# Mutating a nanobody against a DUF1579 domain-containing protein

The target is a DUF1579 domain-containing protein from Myxococcota: MARLIDIASAPTTPFEPTNHHTRLVALAGLWEGQTTTWLDPNAPAEESRIEMRVESVLGGRFLRIQYASVIIGKPHAGEMLVAYEKDEQRYSLAWIDSFHTGSALMLSTGTRAPSVDGAISVLGSYAAGDQRWGWRTVIHPHPERLVIEAVNIAPDGTEYPALKTQLARV

The starting nanobody, numbered sequentially along its chain, is: EVKLVESGGGLVQPGGSLRLSCAASGSLGSLSLVGWYRQTPGKQRDLVADISSGGSTYYGDSVKGRFTISRDNTKNTVYLQMNSLKPEDTAVYYCYGYGNMLQFYWGQGTQVTVSS

Backbone model:
């Protein structure tokens, strides 16, 4: 009975967290705030409200982020799975979003990050027509104020602001 | 590179109708959405309507029931039929295309003025 209802919290073998896993777990909870979205470099950025649920899953191995918001006047939702890969000493992030990625899953990875100093920065890429663009996501973890921002990167390396989400605990 | 060109704007009395056209110079099939925004000076652009490559439509609340979006893939063109126009519909109407990951393409805009 409990096993069938409780799959999301099902026991796993013990996990020995690093300080990176511990700082991710500290972000768990409910968050709300604003997303700034840059749609057109010749127009003001769009502002929208966002609600976000952050959970530690699988014994503290991963952080699951679920969110809902509005973009271009339309509701959208997304999810991110955040990891610190102990053997590679790097962060990674898998992203799905009903508007941004559509039917794609974007995997973004960071460089080696052996210490917990600074922001979490991960880089992914995607196809835009016949070109390949980059997408950098930066998470500024703080137990009371969470900032997540993203940058669109043209094939020639030019960077454009894309998203900035600023959150406080509910 | 997709380029979008609007036509069909103009001056019309309240209660009247206009039909906007958006012709693409590249393939509409490379875009997941094509549609229309409108803007009054100093304001954020507002979604009017859009249509997916598969034909699914979405309308902003202020125009639902009055405006109809359609696409003609053989002409590489998207249309906006605007009926029962109100002074509040006065704006510059921009055709837009969307691929993914905030890759937007904007037309030059066409003025619609609803005034007696």
């Amino acid at each position: 009975m409990a096993r069938l209802i409780d799959i999301a919290s099902a026991p796993t073998t013990p996990f020995e967290p690093t300080n990176h896993h511990t700082r991710l777990v500290a972000l768990a909870g409910l968050w709300e705030g604003q997303t700034t979205t840059w749609l057109d470099p010749n127009a003001p950025a769009e502002e929208s409200r966002i609600e976000m649920r952050v959970e530690s899953v699988l014994g503290g191995r991963f952080l699951r982020i679920q969110y809902a918001s509005v973009i271009i006047g339309k509701p959208h939702a997304g999810e991110m799975l955040v990891a610190y890969e102990k053997d590679e000493q790097r962060y990674s992030l898998a992203w799905i979003d009903s508007f941004h990625t559509g039917s794609a899953l974007m995997l973004s990875t960071g460089t080696r990050a052996p210490s917990v100093d600074g922001a979490i920065s991960v880089l992914g890429s995607y196809a835009a027509g016949d070109q390949r663009w980059g997408w950098r996501t930066v998470i500024h973890p703080h137990p009371e104020r969470l900032v997540i921002e993203a940058v669109n990167i043209a094939p020639d390396g030019t960077e454009y602001p894309a998203l900035k989400t600023q959150l406080a605990r509910v | 590179e997709v380029k979008l060109v609007e036509s069909g704007g103009g001056l019309v009395q309240p209660g009247g109708s206009l039909r906007l056209s958006c012709a693409a110079s590249g393939s509409l099939g490379s875009l997941s959405l094509v549609g229309w925004y409108r803007q009054t000076p100093g304001k954020q652009r507002d979604l009017v309507a859009d249509i997916s490559s598969g034909g699914s439509t979405y309308y902003g609340d202020s125009v639902k029931g009055r405006f109809t979006i359609s696409r003609d893939n053989t002409k590489n063109t998207v249309y906006l039929q605007m009926n029962s126009l109100k002074p509040e519909d006065t704006a510059v109407y921009y055709c837009y295309g969307y691929g993914n990951m905030l890759q937007f393409y904007w037309g030059q805009g066409t003025q619609v003025t609803v005034s007696s």

Every structure described here, and every gain, loss or tie in binding, is a computational estimate rather than a measurement.

1. The first candidate carries Y58T+M101Q. In the binder's CDR2, Y58 rests against target K74 and hydrogen-bonds to the G73 backbone. In CDR3, M101 nestles among target W95, H100, T101, M106, Y126 and W135. For this candidate, predicted association is strongly disfavored relative to the parent sequence. T58 hydrogen-bonds to K74, but Q101 only grazes the target, and neighboring binder L102 loses much of its packing. A polar amide probably suits this largely hydrophobic pocket poorly, although the two mutations cannot be judged separately.

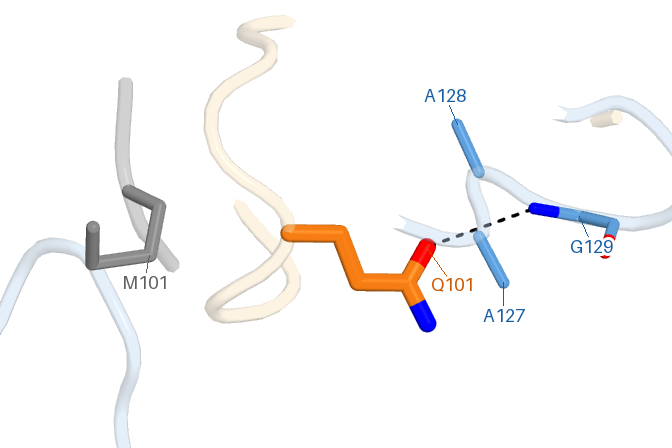
M101Q near target A127, A128 and G129, with the old binder overlaid on the new pose, the old side chain gray, the new one orange and target residues blue. The close-ups each come from a single predicted structure, whose polar contacts are dashed; only those that persist from model to model count as bonds in the text.

2. L33P alters a CDR1 leucine that lightly brushes target K74 and F99. Given this mutation, the binder is predicted to bind worse. P33 stays just within reach of K74, while binder Y58 loses its hydrogen bond to the target's G73 backbone. Proline restricts the backbone and lacks an amide hydrogen, so it may disturb how nearby residues are positioned.

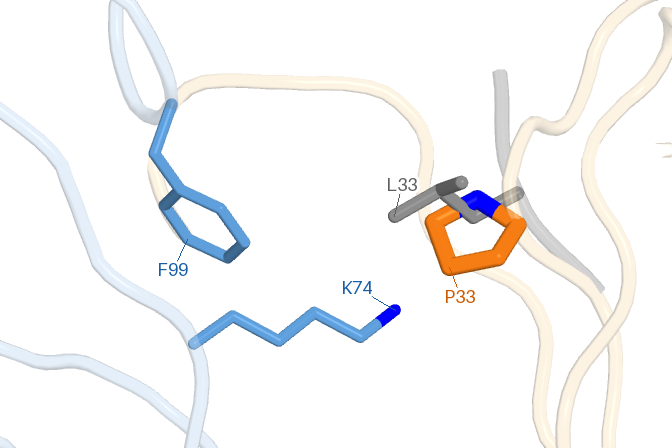
L33P beside target K74 and F99.

3. D50Q+Y58F changes two CDR2 residues: D50, which forms a salt bridge with target K74, and Y58, which contacts G73 and K74. The computed call on binding is highly unfavorable. The model cannot place this candidate reliably, so its contacts are unknown. Removing both the negative charge and the tyrosine hydroxyl may leave CDR2 with too little to hold it beside the lysine.

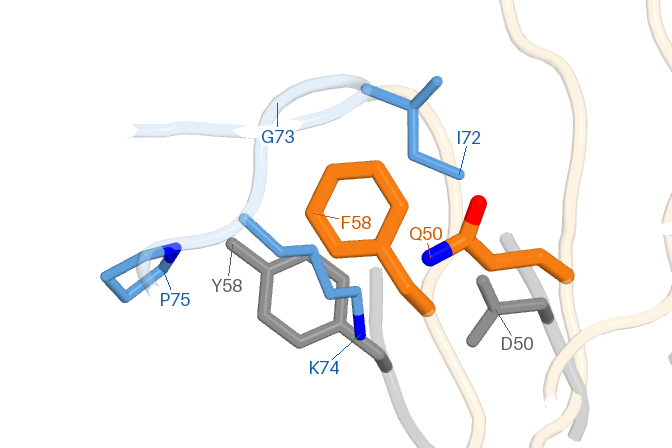
D50Q+Y58F with target I72, G73, K74 and P75.

4. Y58D+M101N replaces the tyrosine beside target K74 and the methionine in the pocket lined by W95 and W135. The predicted outcome is essentially no change in binding, and the parent sequence is kept. In a shifted pose, D58 forms a salt bridge with K74, while N101 meets target W133 and makes backbone hydrogen bonds with Y126 and N152. Binder R45 loses its salt bridge to target D40. The new interactions plausibly offset the lost ones.

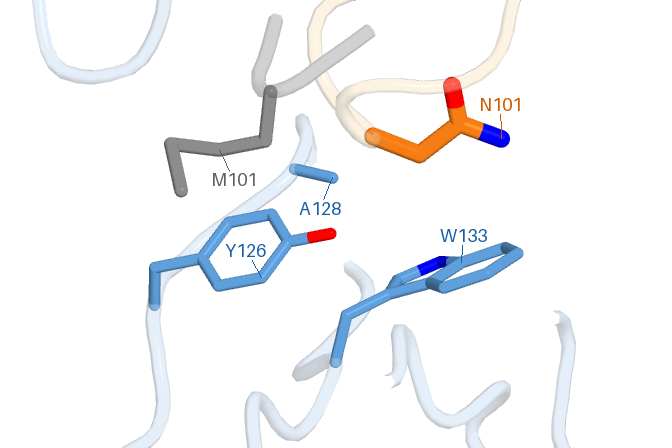
M101N near target Y126, A128 and W133, with the old binder overlaid on the new pose.

5. Y58E+F104V changes the same tyrosine along with CDR3 residue F104, whose ring covers a hydrophobic patch of target L39, I72 and F99. With this pair, modelled association is heavily disfavored relative to the parent sequence. E58 makes a salt bridge with target K74, but V104 scarcely reaches L39, and binder Y98 loses its hydrogen bond to the F99 backbone. Valine seems too short to span the patch, though either mutation could contribute.

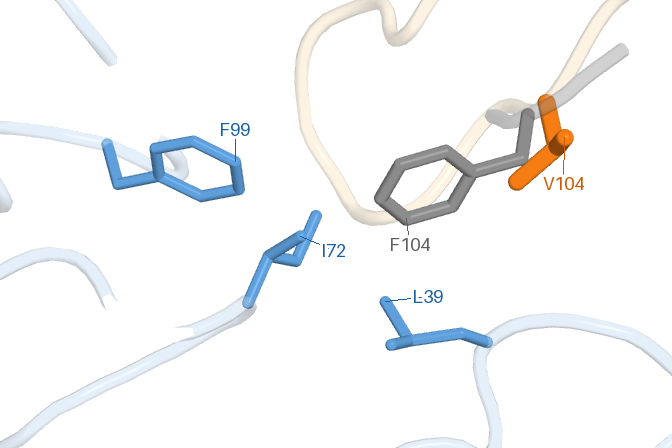
F104V facing target L39, I72 and F99.

6. L102F enlarges a CDR3 leucine that lies against target T37, H100, A162 and L163. With this mutation, the binder is expected to bind better, and the candidate becomes the parent sequence. F102 keeps those neighbors and also reaches target W38, W135 and N152, taking over a backbone hydrogen bond to N152 from binder M101. The larger ring probably fills space that leucine left empty, with the tryptophans offering suitable aromatic partners.

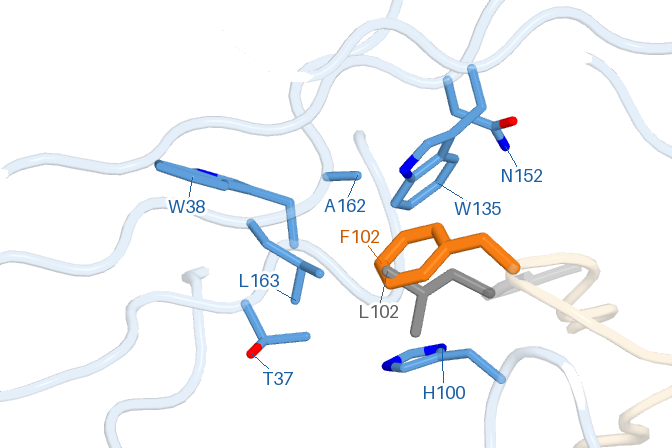
L102F among target T37, W38, H100, W135, N152, A162 and L163.

7. F104H puts histidine in place of the phenylalanine covering target L39, I72 and F99. The prediction for binding is strongly unfavorable. H104 still touches L39 and F99 but lets go of I72, and hydrogen bonds from binder Y37 to target E46 and from binder M101 to target H100 disappear. A ring alone is apparently insufficient, since histidine is smaller and more polar than this patch seems to prefer.

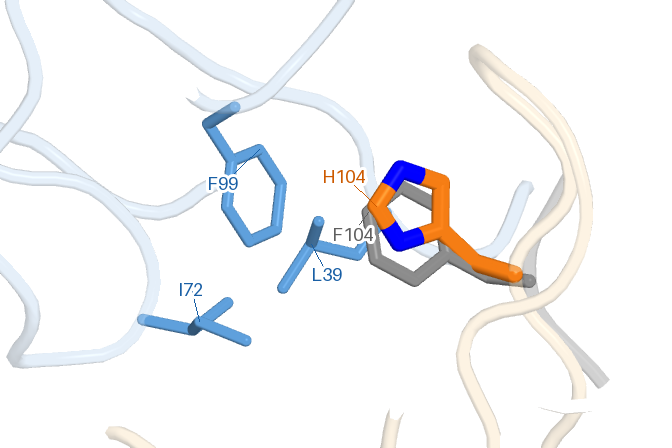
F104H beside target L39, I72 and F99.

8. Y58D+Y96L changes the tyrosine against target G73 and K74, together with a CDR3 tyrosine that only skims I72. The predicted outcome is an improvement in binding, so both mutations join L102F in the parent sequence. D58 forms a salt bridge with K74 alongside binder D50, and L96 settles against I72. Binder L33 also closes on K74, while framework residues Y37 and Q44 hydrogen-bond to the target backbone at I72 and E47, respectively. Charge pairing and closer hydrophobic fit may both help, but neither mutation is tested alone.

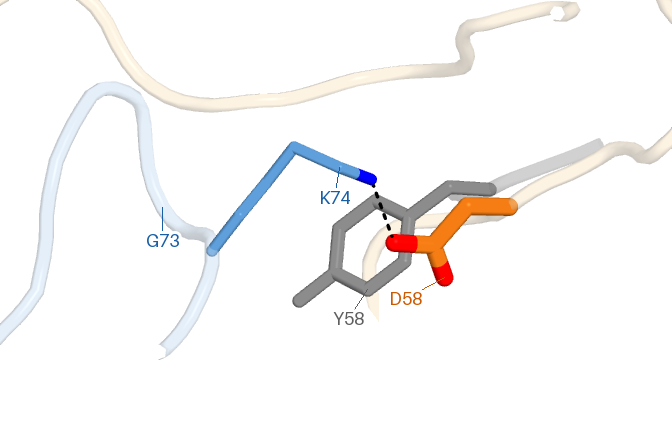
Y58D next to target G73 and K74.

9. F104L keeps a hydrophobic side chain where phenylalanine contacts target L39, I72 and F99. For the binder carrying it, computed association is greatly disfavored relative to the parent sequence. L104 lies against target D40 instead of the patch, and binder Y37 loses its hold on I72. Taken with valine and histidine, this suggests that the site needs a side chain that is broad as well as nonpolar.

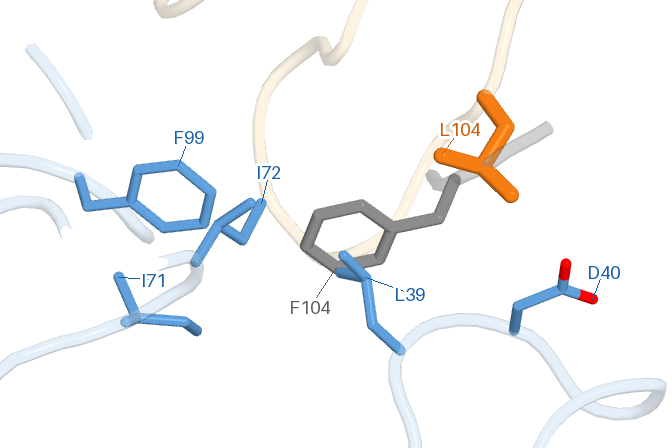
F104L with target L39, D40, I71, I72 and F99.

10. Y98M replaces a CDR3 tyrosine that leans on target F99 and hydrogen-bonds to its backbone. Given methionine here, the binder is predicted to bind less well. M98 touches both F99 and I72 on the target but makes no such hydrogen bond. The added nonpolar contact apparently does not make up for the missing polar one.

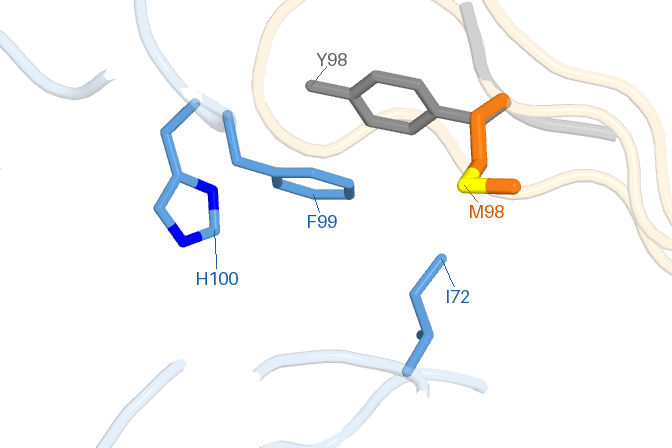
Y98M near target I72, F99 and H100.

11. D50N swaps the CDR2 aspartate paired with target K74 for a neutral residue of similar shape. The computed verdict on binding is unfavorable. N50 makes only marginal contact with K74. Farther away, binder R45 loses its salt bridge to target D40, and binder W106 its hydrogen bond to the L39 backbone. Because size hardly changes, the charge is probably what matters at this position.

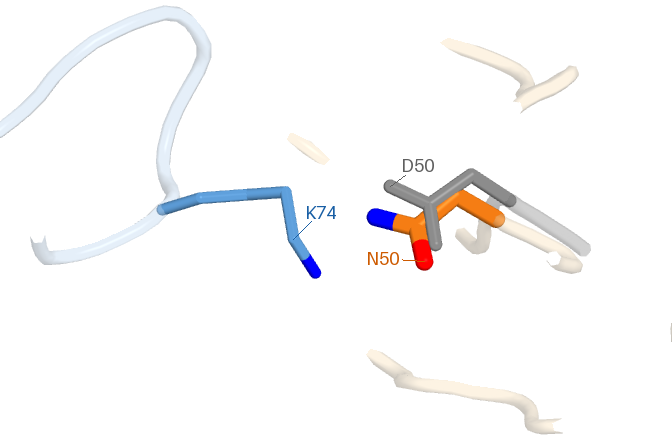
D50N beside target K74.

12. D58N+M101L alters the other aspartate paired with target K74, plus the methionine enclosed by W95, H100, M106, Y126 and W135. The modelled outcome is a steep decline in binding. N58 gives up the salt bridge, while L101 loses W95, W135 and the backbone hydrogen bonding to H100. Branched leucine may not reach as deeply as methionine, but the lost charge could matter just as much.

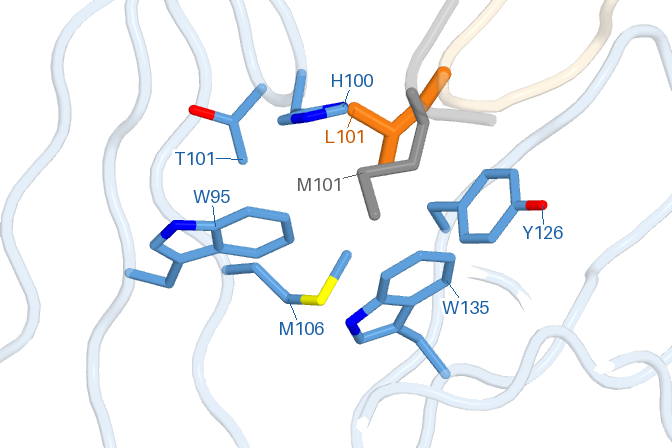
M101L among target W95, H100, T101, M106, Y126 and W135.

13. F102G removes the CDR3 ring seated among target T37, W38, H100, W135, N152, A162 and L163. Predicted association for this candidate falls far below that of the parent sequence. The binder adopts a different pose, leaving G102 in faint contact with target V25 and A26. Glycine offers no side chain and makes the loop more flexible, so the result suggests that the ring anchors the parent's pose.

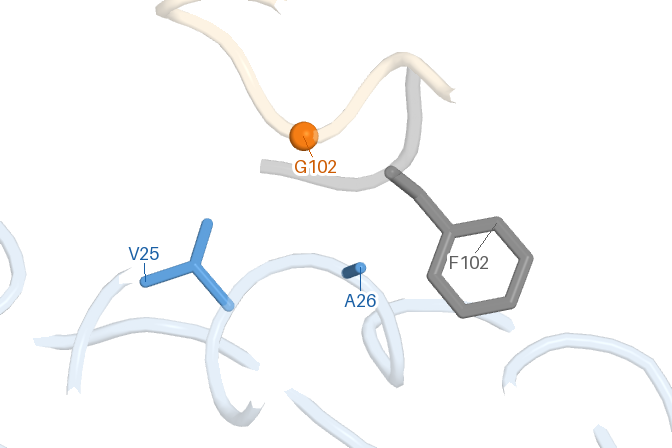
F102G near target V25 and A26, with the old binder overlaid on the new pose.

14. Y98R substitutes arginine for the tyrosine that touches target F99 and bonds to its backbone. With this mutation, the binder is expected to bind about as well as before, and the parent sequence keeps Y98. R98 preserves both interactions and adds a hydrogen bond to the target's H100 backbone, while binder M101 loses its hydrogen bonding to H100. Unlike methionine, arginine has a side chain that donates hydrogen bonds, which may explain why it is tolerated.

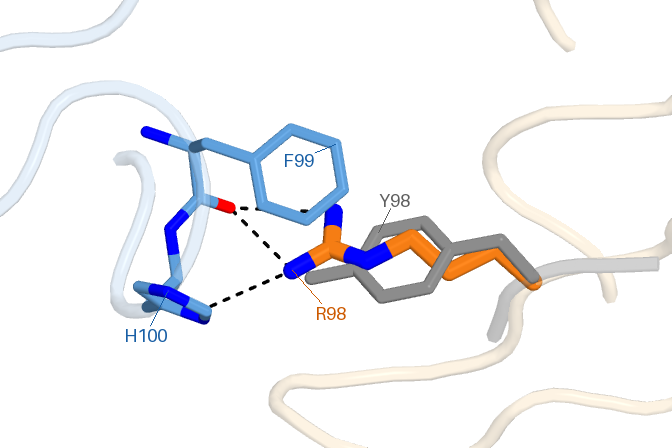
Y98R alongside target F99 and H100.

15. D50S+Y98S shortens both the aspartate paired with target K74 and the tyrosine bonded to the F99 backbone. The predicted effect on binding is unfavorable. S50 trades the salt bridge for a hydrogen bond to the target's I72 backbone, and S98 touches F99 without bonding to it. Serine lacks the charge of one residue and probably the reach of the other, in keeping with the single mutations at these positions.

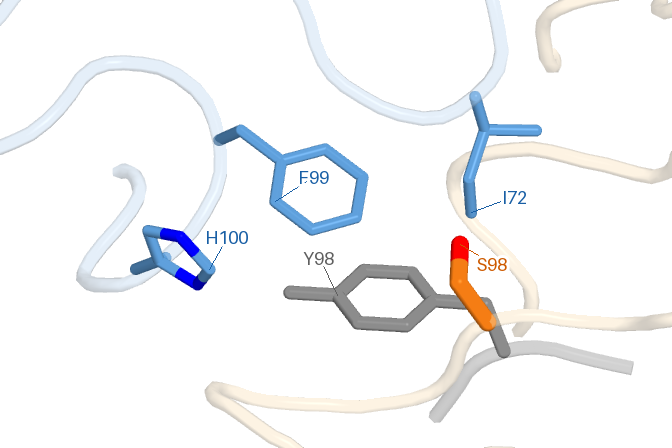
Y98S with target I72, F99 and H100.

16. L33E introduces an acid where the CDR1 leucine now rests against target K74. The computed outcome is a decline in binding. E33 forms a salt bridge with K74, but binder D58 loses its own, and binder L96 comes away from target I72. With binder D50 and D58 already engaging the lysine, another acid probably just competes for it.

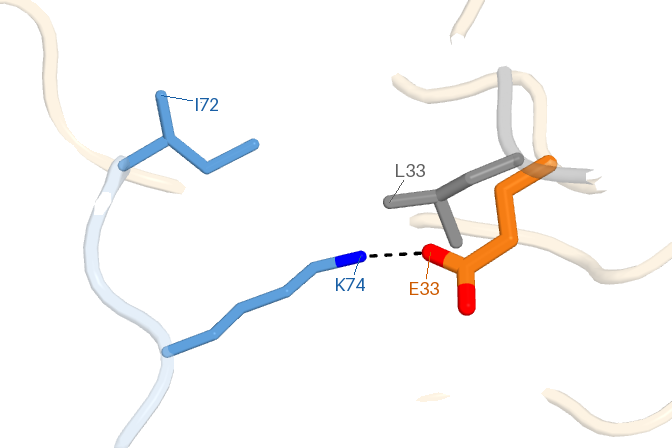
L33E near target I72 and K74.

17. M101F+Q103F changes two CDR3 residues. M101 occupies the pocket around target W95 and W135, while Q103 hydrogen-bonds to target Y126 and lies against it, A128 and W133. For this candidate, predicted association is disfavored relative to the parent sequence. F101 retains methionine's contacts and adds target T101, whereas F103 keeps A128 and W133 but loses Y126. That loss is a plausible cause, although a cost from the bulkier F101 cannot be excluded.

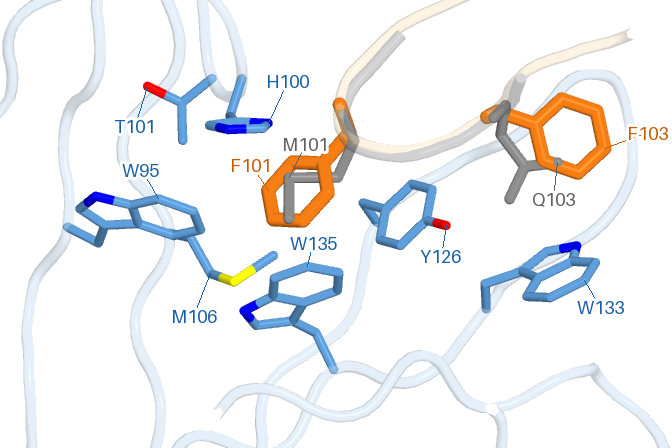
M101F+Q103F among target W95, H100, T101, M106, Y126, W133 and W135.

The best design overall carries Y58D+Y96L+L102F and is predicted to bind better than the starting nanobody: EVKLVESGGGLVQPGGSLRLSCAASGSLGSLSLVGWYRQTPGKQRDLVADISSGGSTDYGDSVKGRFTISRDNTKNTVYLQMNSLKPEDTAVYYCLGYGNMFQFYWGQGTQVTVSS

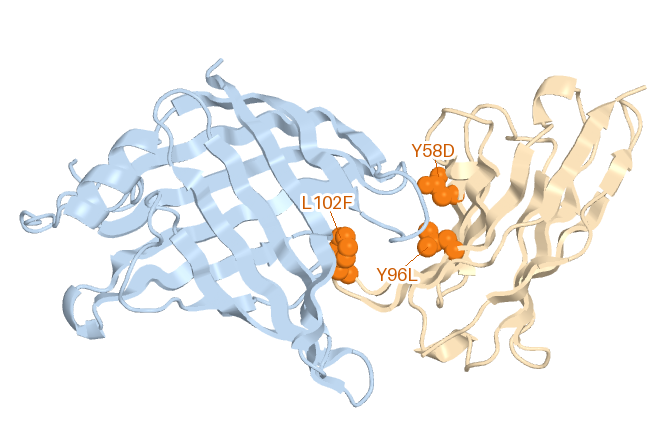
The whole final complex, with the target pale blue, the binder pale orange and the side chains of Y58D+Y96L+L102F as orange spheres.

The predictions favor a binder whose CDR3 supplies large nonpolar rings at two positions. F102 fills the site bordered by target W38 and W135 better than leucine, and far better than glycine. F104 covers target L39, I72 and F99, where valine, histidine and leucine all appear in much poorer candidates. Binder M101 in the pocket around target W95, Q103 against target Y126 and L96 against target I72 are also worth keeping, though these positions change only in paired mutations, and one candidate with N101 holds level in a shifted pose. Binder position 98 appears to need a long hydrogen-bond donor, such as tyrosine or arginine, that reaches the target's F99 backbone.

Around target K74, the predictions favor aspartates at binder positions 50 and 58, with the clearer evidence for D50, and leucine at position 33. Framework residues Y37, Q44, R45 and W106 add contacts whose importance is untested. The changes to avoid are neutralizing the aspartates, placing proline or a competing acid at position 33, removing the donor at 98, and shrinking the rings at 102 and 104.